# A minibinder interface on an acidic phospholipase A2

A tryptophan on one helix of the target marked the site, among leucine, phenylalanine and methionine side chains. The target was an acidic phospholipase A2 PLA-1-like protein from Apodinae, and the binder was an 81-residue minibinder with three helices. All structures and substitution effects came from computational prediction, and none was measured.

Target sequence: MNSLLAFLVLFAWGLSPAPGSLWNLHEMITKVTGRNALLYYSFYGCYCGMGGRGQPKDPTDKCCQLHDTCYNNLIRYSCNAKMKNYHYSWSGGSPSCQKDNLCGKFSCECDRSLALCLKRNLGSYSKRYRFYPKHQCQ

Starting binder sequence: DDDEKEDLMEALKAAIKMLEEMIKKGDSSNSDSKQFASFYIRMAYELAKKLFKKAKNKKEKEEIKKIIKKFIALFKKIINN

Predicted starting complex, target first:
Amino acid sequence: MNSLLAFLVLFAWGLSPAPGSLWNLHEMITKVTGRNALLYYSFYGCYCGMGGRGQPKDPTDKCCQLHDTCYNNLIRYSCNAKMKNYHYSWSGGSPSCQKDNLCGKFSCECDRSLALCLKRNLGSYSKRYRFYPKHQCQ
Amino acid sequence: DDDEKEDLMEALKAAIKMLEEMIKKGDSSNSDSKQFASFYIRMAYELAKKLFKKAKNKKEKEEIKKIIKKFIALFKKIINN
């Protein structure tokens, strides 16, 4: 691949839109668990990452199922938590949701609950579920 | 280290597979799906940068470039849908 193509590829990627809450969630999980959220939790089990169905595979997957439910509850109030940008601070070794409108506050609380739940369940985390094929979830 | 490189490569391949499945199912056409895909493409770009810095030889760099090329193709499909 020539140098010009590689340059255009890398440059074009810098124009990706910022998706709000998902960026906040990635950072929060990474800081709370000490694990890169994309690597450890973006494809885990049946509920961690995009979509979800079936029985959660383990306690870590259950955390993600509850988080999916948390986001779905906010849709009832016209709040798209996936796209809502919010701010949180790092206080006393844990995330603290900042003052915001109700959608931002609740989106942050959903994410905070997930991050803390994932940390509580580090001990049962299983590599066999890290890149789980979602079509096998029933 | 070598374990980190393998894990990063596996994560990038999983991200590609997820985006391909999303396009195949027709999930890529609505606003929420496009924003979700953009998040994964951006995060995968950050991981690919880390992997490229860790690449030891031309063969590894070419493999990473192939993966980057796939992400761009998927991004174009999703944005233009």
């Amino acid at each position: 691949m020539n140098s010009l193509l590689a340059f255009l590829v890398l440059f074009a990627w810098g124009l990706s839109p910022a998706p709000g809450s998902l960026w906040n969630l990635h950072e929060m999980i990474t800081k709370v668990t000490g694990r890169n959220a994309l690597l450890y939790y973006s494809f885990y089990g049946c509920y961690c990452g995009m979509g979800g169905r079936g029985q959660p595979k383990d306690p870590t997957d259950k955390c993600c199922q509850l988080h999916d439910t948390c986001y779905n509850n906010l849709i009832r109030y016209s709040c798209n938590a996936k796209m809502k940008n919010y701010h949180y601070s790092w206080s006393g070794g844990s995330p603290s949701c900042q003052k915001d409108n109700l959608c931002g506050k609740f989106s942050c609380e959903c994410d905070r609950s997930l991050a803390l739940c994932l940390k509580r369940n580090l001990g049962s985390y299983s590599k066999r579920y890290r890149f789980y094929p979602k079509h096998q979830c029933q | 280290d070598d374990d980190e490189k393998e894990d990063l490569m596996e994560a990038l391949k999983a991200a590609i597979k997820m985006l391909e499945e999303m396009i195949k199912k027709g999930d890529s056409s609505n606003s929420d799906s496009k924003q979700f895909a953009s998040f994964y493409i951006r995060m995968a770009y950050e991981l690919a940068k880390k992997l490229f810095k860790k690449a030891k030889n031309k063969k590894e760099k070419e493999e990473i470039k192939k993966i980057i090329k796939k992400f761009i193709a998927l991004f174009k499909k999703i944005i233009n849908n």

Each design made one substitution in the binder and was compared with the current lead, initially the starting sequence.

## Helix 1 and the flanks of the interface

The A11->K design looked like a large step backward in predicted binding. Binder A11, in helix 1, had packed against target F131, and with lysine no reliable complex was obtained. A long, charged side chain probably fitted poorly where a methyl group had met an aromatic ring.

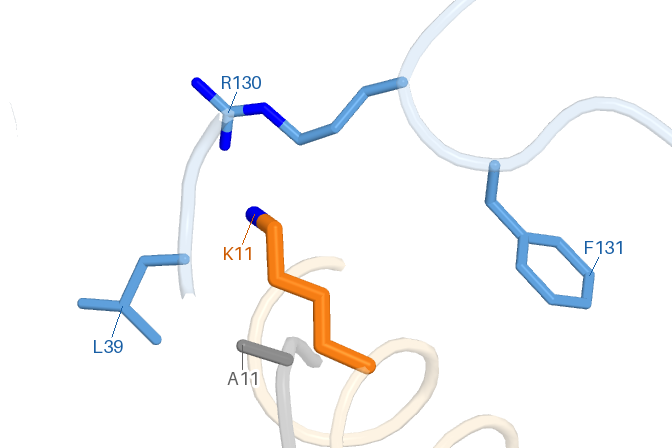
A11->K is shown with target L39, R130 and F131, with the old side chain in gray, the new one in orange and target residues in blue. The close-ups each come from a single predicted structure, whose polar contacts are dashed; the discussion ignores those that don't recur across predictions.

Binding was evaluated for Q35->N, in helix 2, which was predicted neither to help nor to hurt. Glutamine had rested on target M83, whereas the shorter asparagine only grazed M83 and P19. Binder A15 and M18 also lost contact with target F43, at no evident cost.

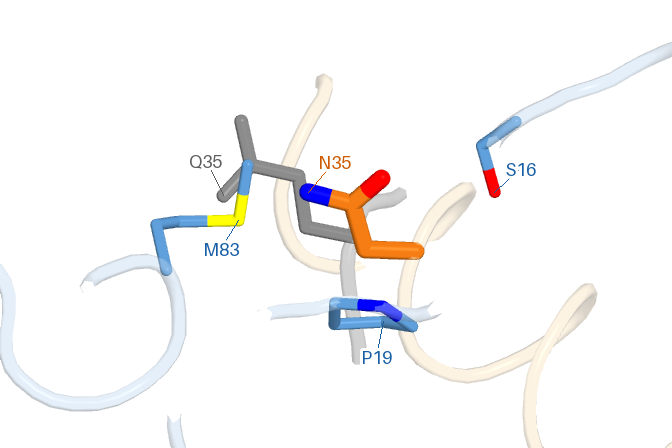
Q35->N is shown with target S16, P19 and M83.

Of the current lead and the A11->D variant, the lead was by far the better predicted binder. Aspartate in place of the alanine against target F131 again left the binding mode unresolved. Since both charges had failed, the likely problem was added bulk or polarity, whatever the sign of the charge.

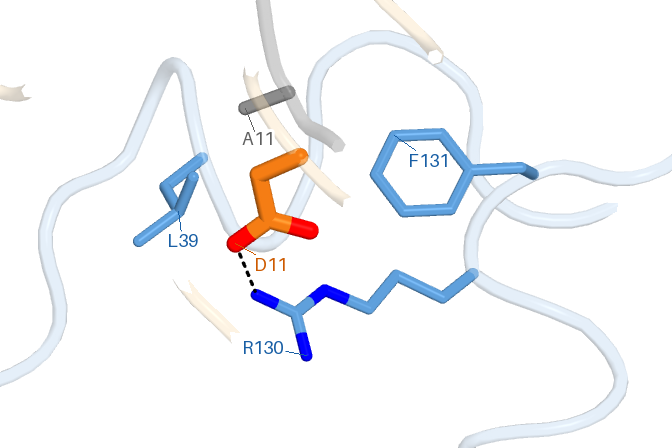
A11->D is shown with target L39, R130 and F131.

With K65->P in place, the binder was predicted to match the current lead. The helix 3 lysine had lain against target M1, while proline made no persistent contact, and binder A15 and M18 again left target F43. The lysine's contact therefore seemed dispensable, although proline generally suits helices poorly.

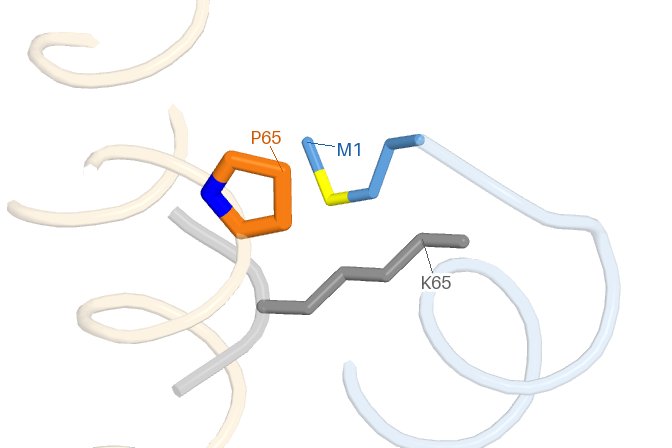
K65->P is shown with target M1.

For A11->R, the prediction was much weaker binding. Arginine, like lysine and aspartate, yielded no dependable complex in place of the alanine contact with target F131. Together these designs suggested a need for a small, nonpolar residue, though no uncharged replacement was tested to separate size from charge.

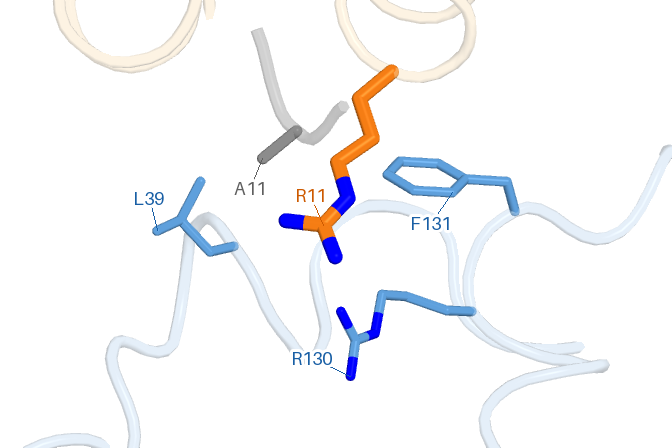
A11->R is shown with target L39, R130 and F131.

## Helices 2 and 3 and the loop after helix 1

Modeling suggested that, upon R42->P, the binder lost affinity for the target. The arginine had packed against the site's tryptophan, target W23, and the variant could not be placed with confidence. Proline removed that side chain and also a backbone hydrogen bond donor within helix 2, so either loss could have been responsible.

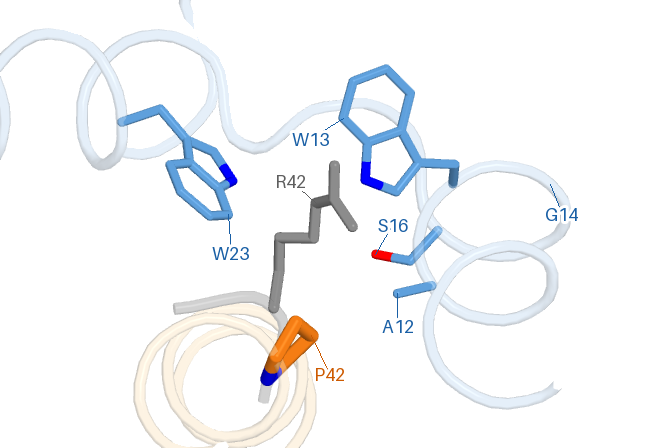
R42->P is shown with target A12, W13, G14, S16 and W23.

The A44->T design looked essentially unchanged in modeled binding. This helix 2 alanine had only brushed target L38, and threonine made no lasting contact. Binder D7 also stopped packing against target L39. Position 44 apparently contributed little directly.

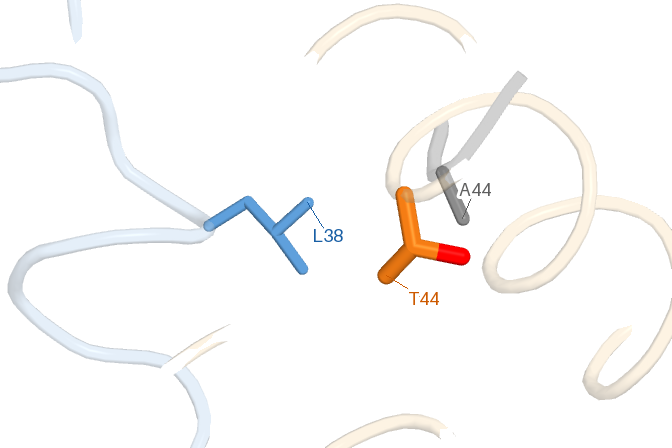
A44->T is shown with target L38.

Evaluation of I72->L, in helix 3, showed no predicted benefit or penalty. Isoleucine had contacted target V9, and leucine met target L5 and L8 instead, while binder A15 lost target F43. One aliphatic contact seemed about as good as another along this greasy N-terminal helix of the target.

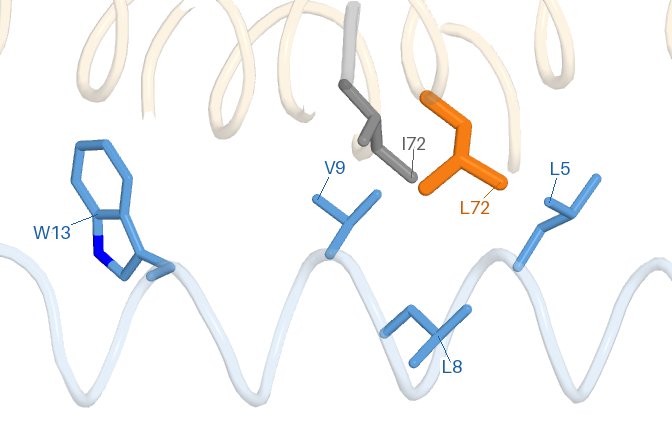
I72->L is shown with target L5, L8, V9 and W13.

Between the current lead and the D27->K variant, neither was the better predicted binder. Neither side chain at this loop position engaged the target consistently. Elsewhere, binder D7 gained a salt bridge to target K127 and binder Y45 reached target L8. Binder D7 lost target L39, and binder A15 and Y40 lost target F43. These shifts had no clear net effect, and the starting sequence remained the lead.

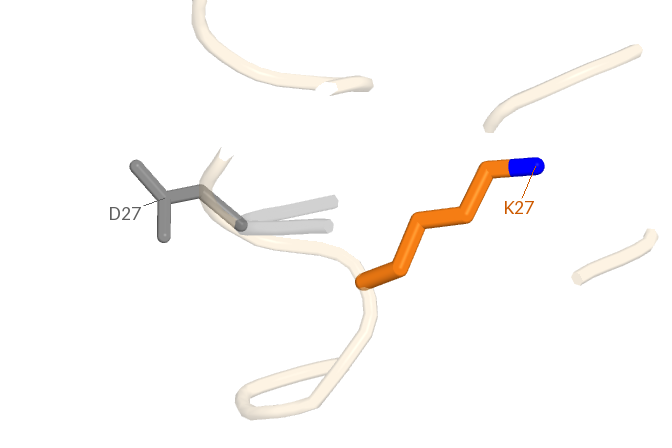
D27->K is shown with the old binder laid onto the new pose and no target residue near enough to draw.

## The start of helix 2 and the outlying contacts

With F36->W in place, the binder was predicted to outbind the current lead by a wide margin. Phenylalanine had packed against target L22 and M50, and tryptophan kept both while extending to G49 and K82. The larger ring plausibly filled space beside the glycine and covered the aliphatic part of the lysine.

Binder D32 also formed a salt bridge with target K82, binder Y40 reached target M50, and binder Y45 reached target L8, although binder A15 lost target F43. This design became the current lead, and W36 was carried forward.

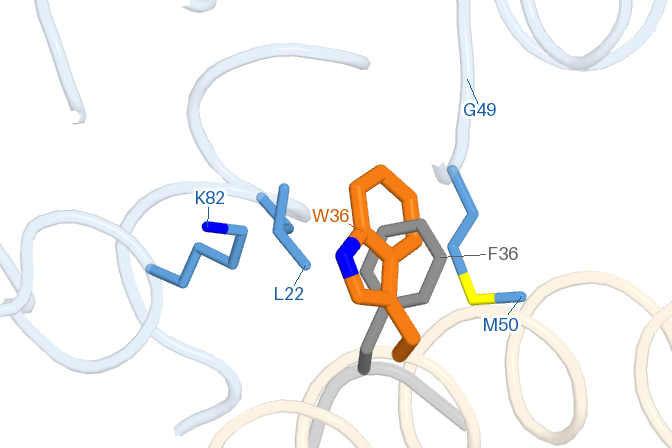
F36->W is shown with target L22, G49, M50 and K82.

For E10->Q, in helix 1, the prediction was no difference. Both side chains packed against target F131, which suggested that this contact relied on their shared shape and did not need the negative charge.

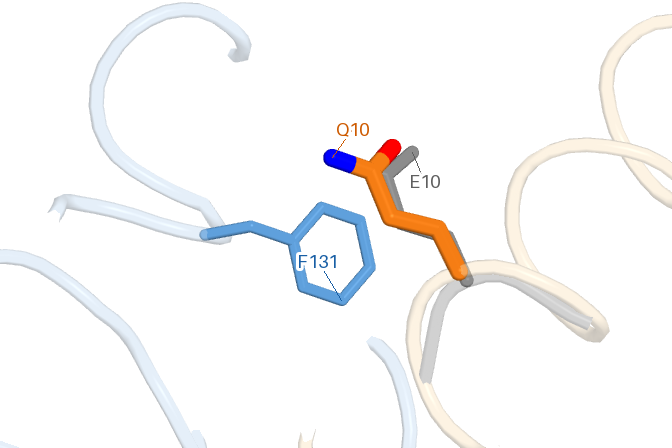
E10->Q is shown with target F131.

Modeling suggested that the binder retained its affinity upon F52->M. At this helix 2 position, methionine lay against target M1 as phenylalanine had. A flexible hydrophobic side chain apparently served as well as a ring.

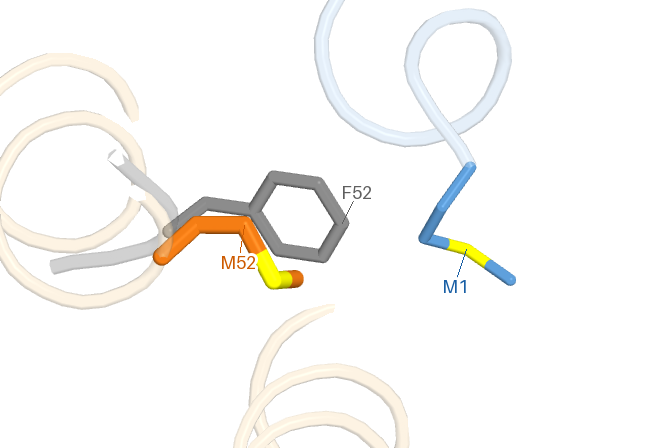
F52->M is shown with target M1.

The Q35->M design looked level with the current lead in predicted binding. Glutamine in this lead touched target K82 and M83, whereas methionine contacted P19, L22 and M83. Binder S38 gained a hydrogen bond to the backbone of target P17, and binder I68 lost target L8. The more hydrophobic packing brought no evident advantage.

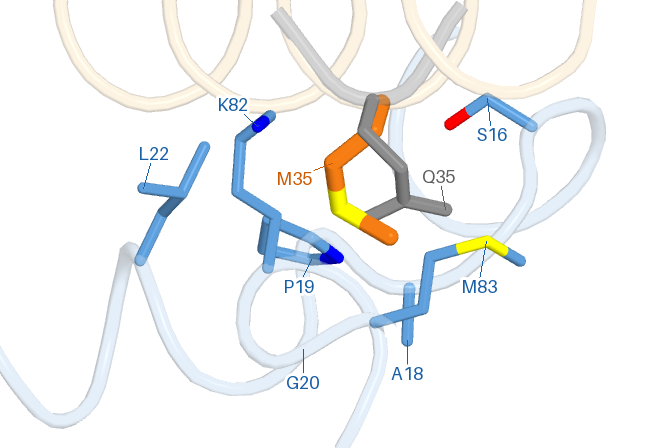
Q35->M is shown with target S16, P19, L22, K82 and M83.

## The helix 2 face and the start of helix 1

Binding was evaluated for F39->W, which was predicted to weaken it. Phenylalanine, in helix 2, had sat among target L22, W23, H26 and L38. Tryptophan lost H26 while keeping the others, and a new contact between binder K76 and target F11 did not compensate. Unlike the space at position 36, this pocket seemed better matched to the smaller ring.

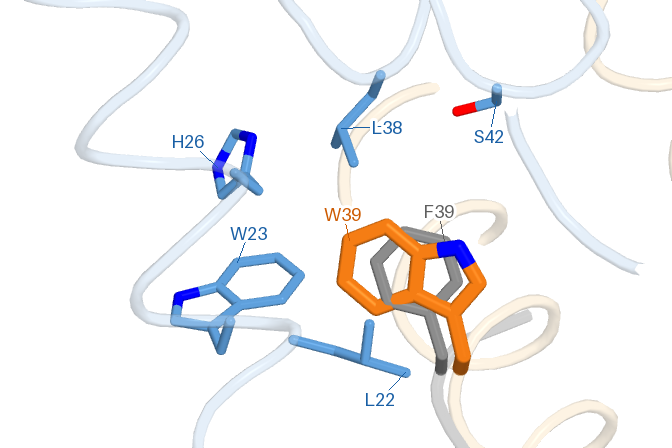
F39->W is shown with target L22, W23, H26 and L38.

Of the current lead and the A48->R variant, the lead was much the stronger predicted binder. The helix 2 alanine had been in marginal contact with target L5. Arginine found no stable partner, and the binder shifted on the target.

Along helix 1, binder E10, A14 and M18 lost target F131, F43 and M50, respectively. Binder A11 now met target L39, binder A14 met target F131, and binder D7 hydrogen-bonded to target Y40. A bulky, charged group probably could not be accommodated beside the target's leucine-rich helix, showing how a lightly contacting residue could still constrain the fit.

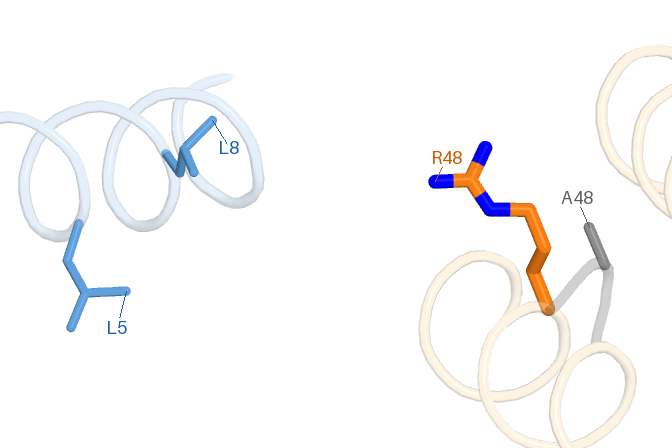
A48->R is shown with target L5 and L8.

With Q35->V in place, the binder was expected to match the current lead. Valine kept the contact with target M83 but not K82, and binder I68 lost target L8. As with asparagine and methionine, the position appeared tolerant of changes in size and polarity.

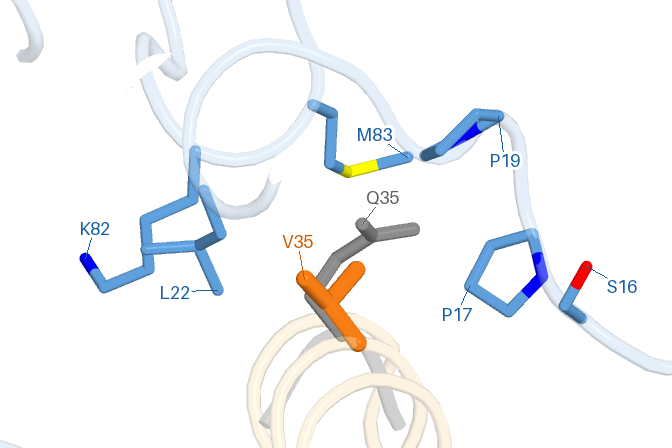
Q35->V is shown with target S16, P19, K82 and M83.

For D7->M, in helix 1, the prediction was stronger binding. Aspartate had packed against target L39 and formed a salt bridge with R130. Methionine gave up the charge pairing but packed against target L39, Y40 and R130, and binder L47 also gained target L39. Nonpolar packing on this patch was apparently worth more than the salt bridge, and the design became the current lead.

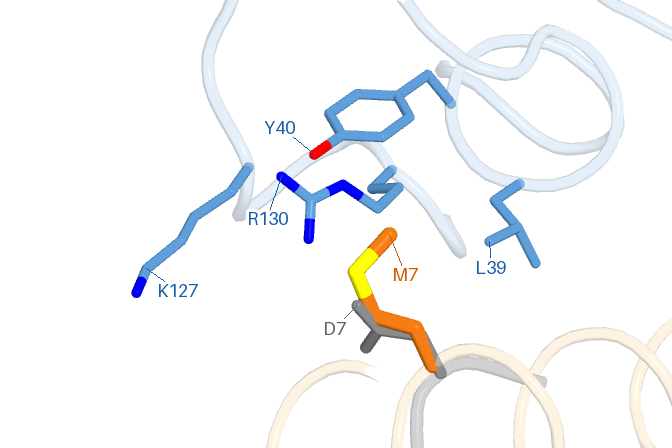
D7->M is shown with target L39, Y40, K127 and R130.

## The assembled interface

The best design overall was D7->M + F36->W. It was predicted to bind far better than the starting sequence, with a confidently modeled interface.

Final binder sequence: DDDEKEMLMEALKAAIKMLEEMIKKGDSSNSDSKQWASFYIRMAYELAKKLFKKAKNKKEKEEIKKIIKKFIALFKKIINN

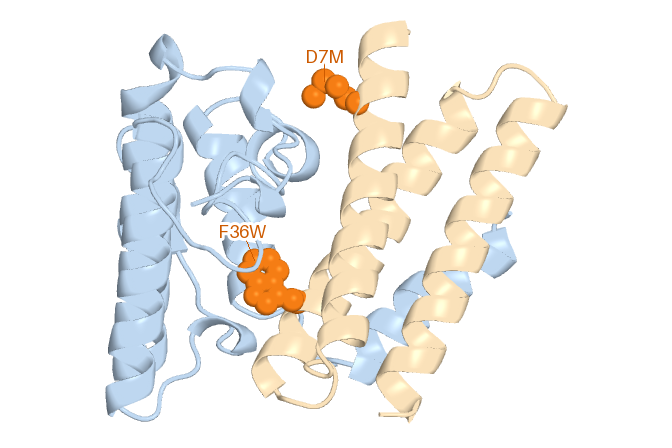
The final complex is shown with the target in pale blue, the binder in pale orange and the side chains that differ from the start as orange spheres.

The predictions favored a largely hydrophobic binding face with side chains sized to each position. On helix 2, they favored tryptophan at 36, against target L22, G49, M50 and K82, and phenylalanine at 39, against target L22, W23, H26 and L38. On helix 1, they favored methionine at 7, against target L39, Y40 and R130, and alanine at 11, against target F131. In the final model, binder I41, Y45, I68, I72 and F75 also covered the target's N-terminal helix, though this surface was only lightly explored.

Binder positions 10, 27, 35, 44, 52, 65 and 72 tolerated the substitutions tried, without predicted gain. The predictions argued against charged residues at 11, arginine in place of the small alanine at 48, tryptophan at 39, and proline at 42 beside target W23.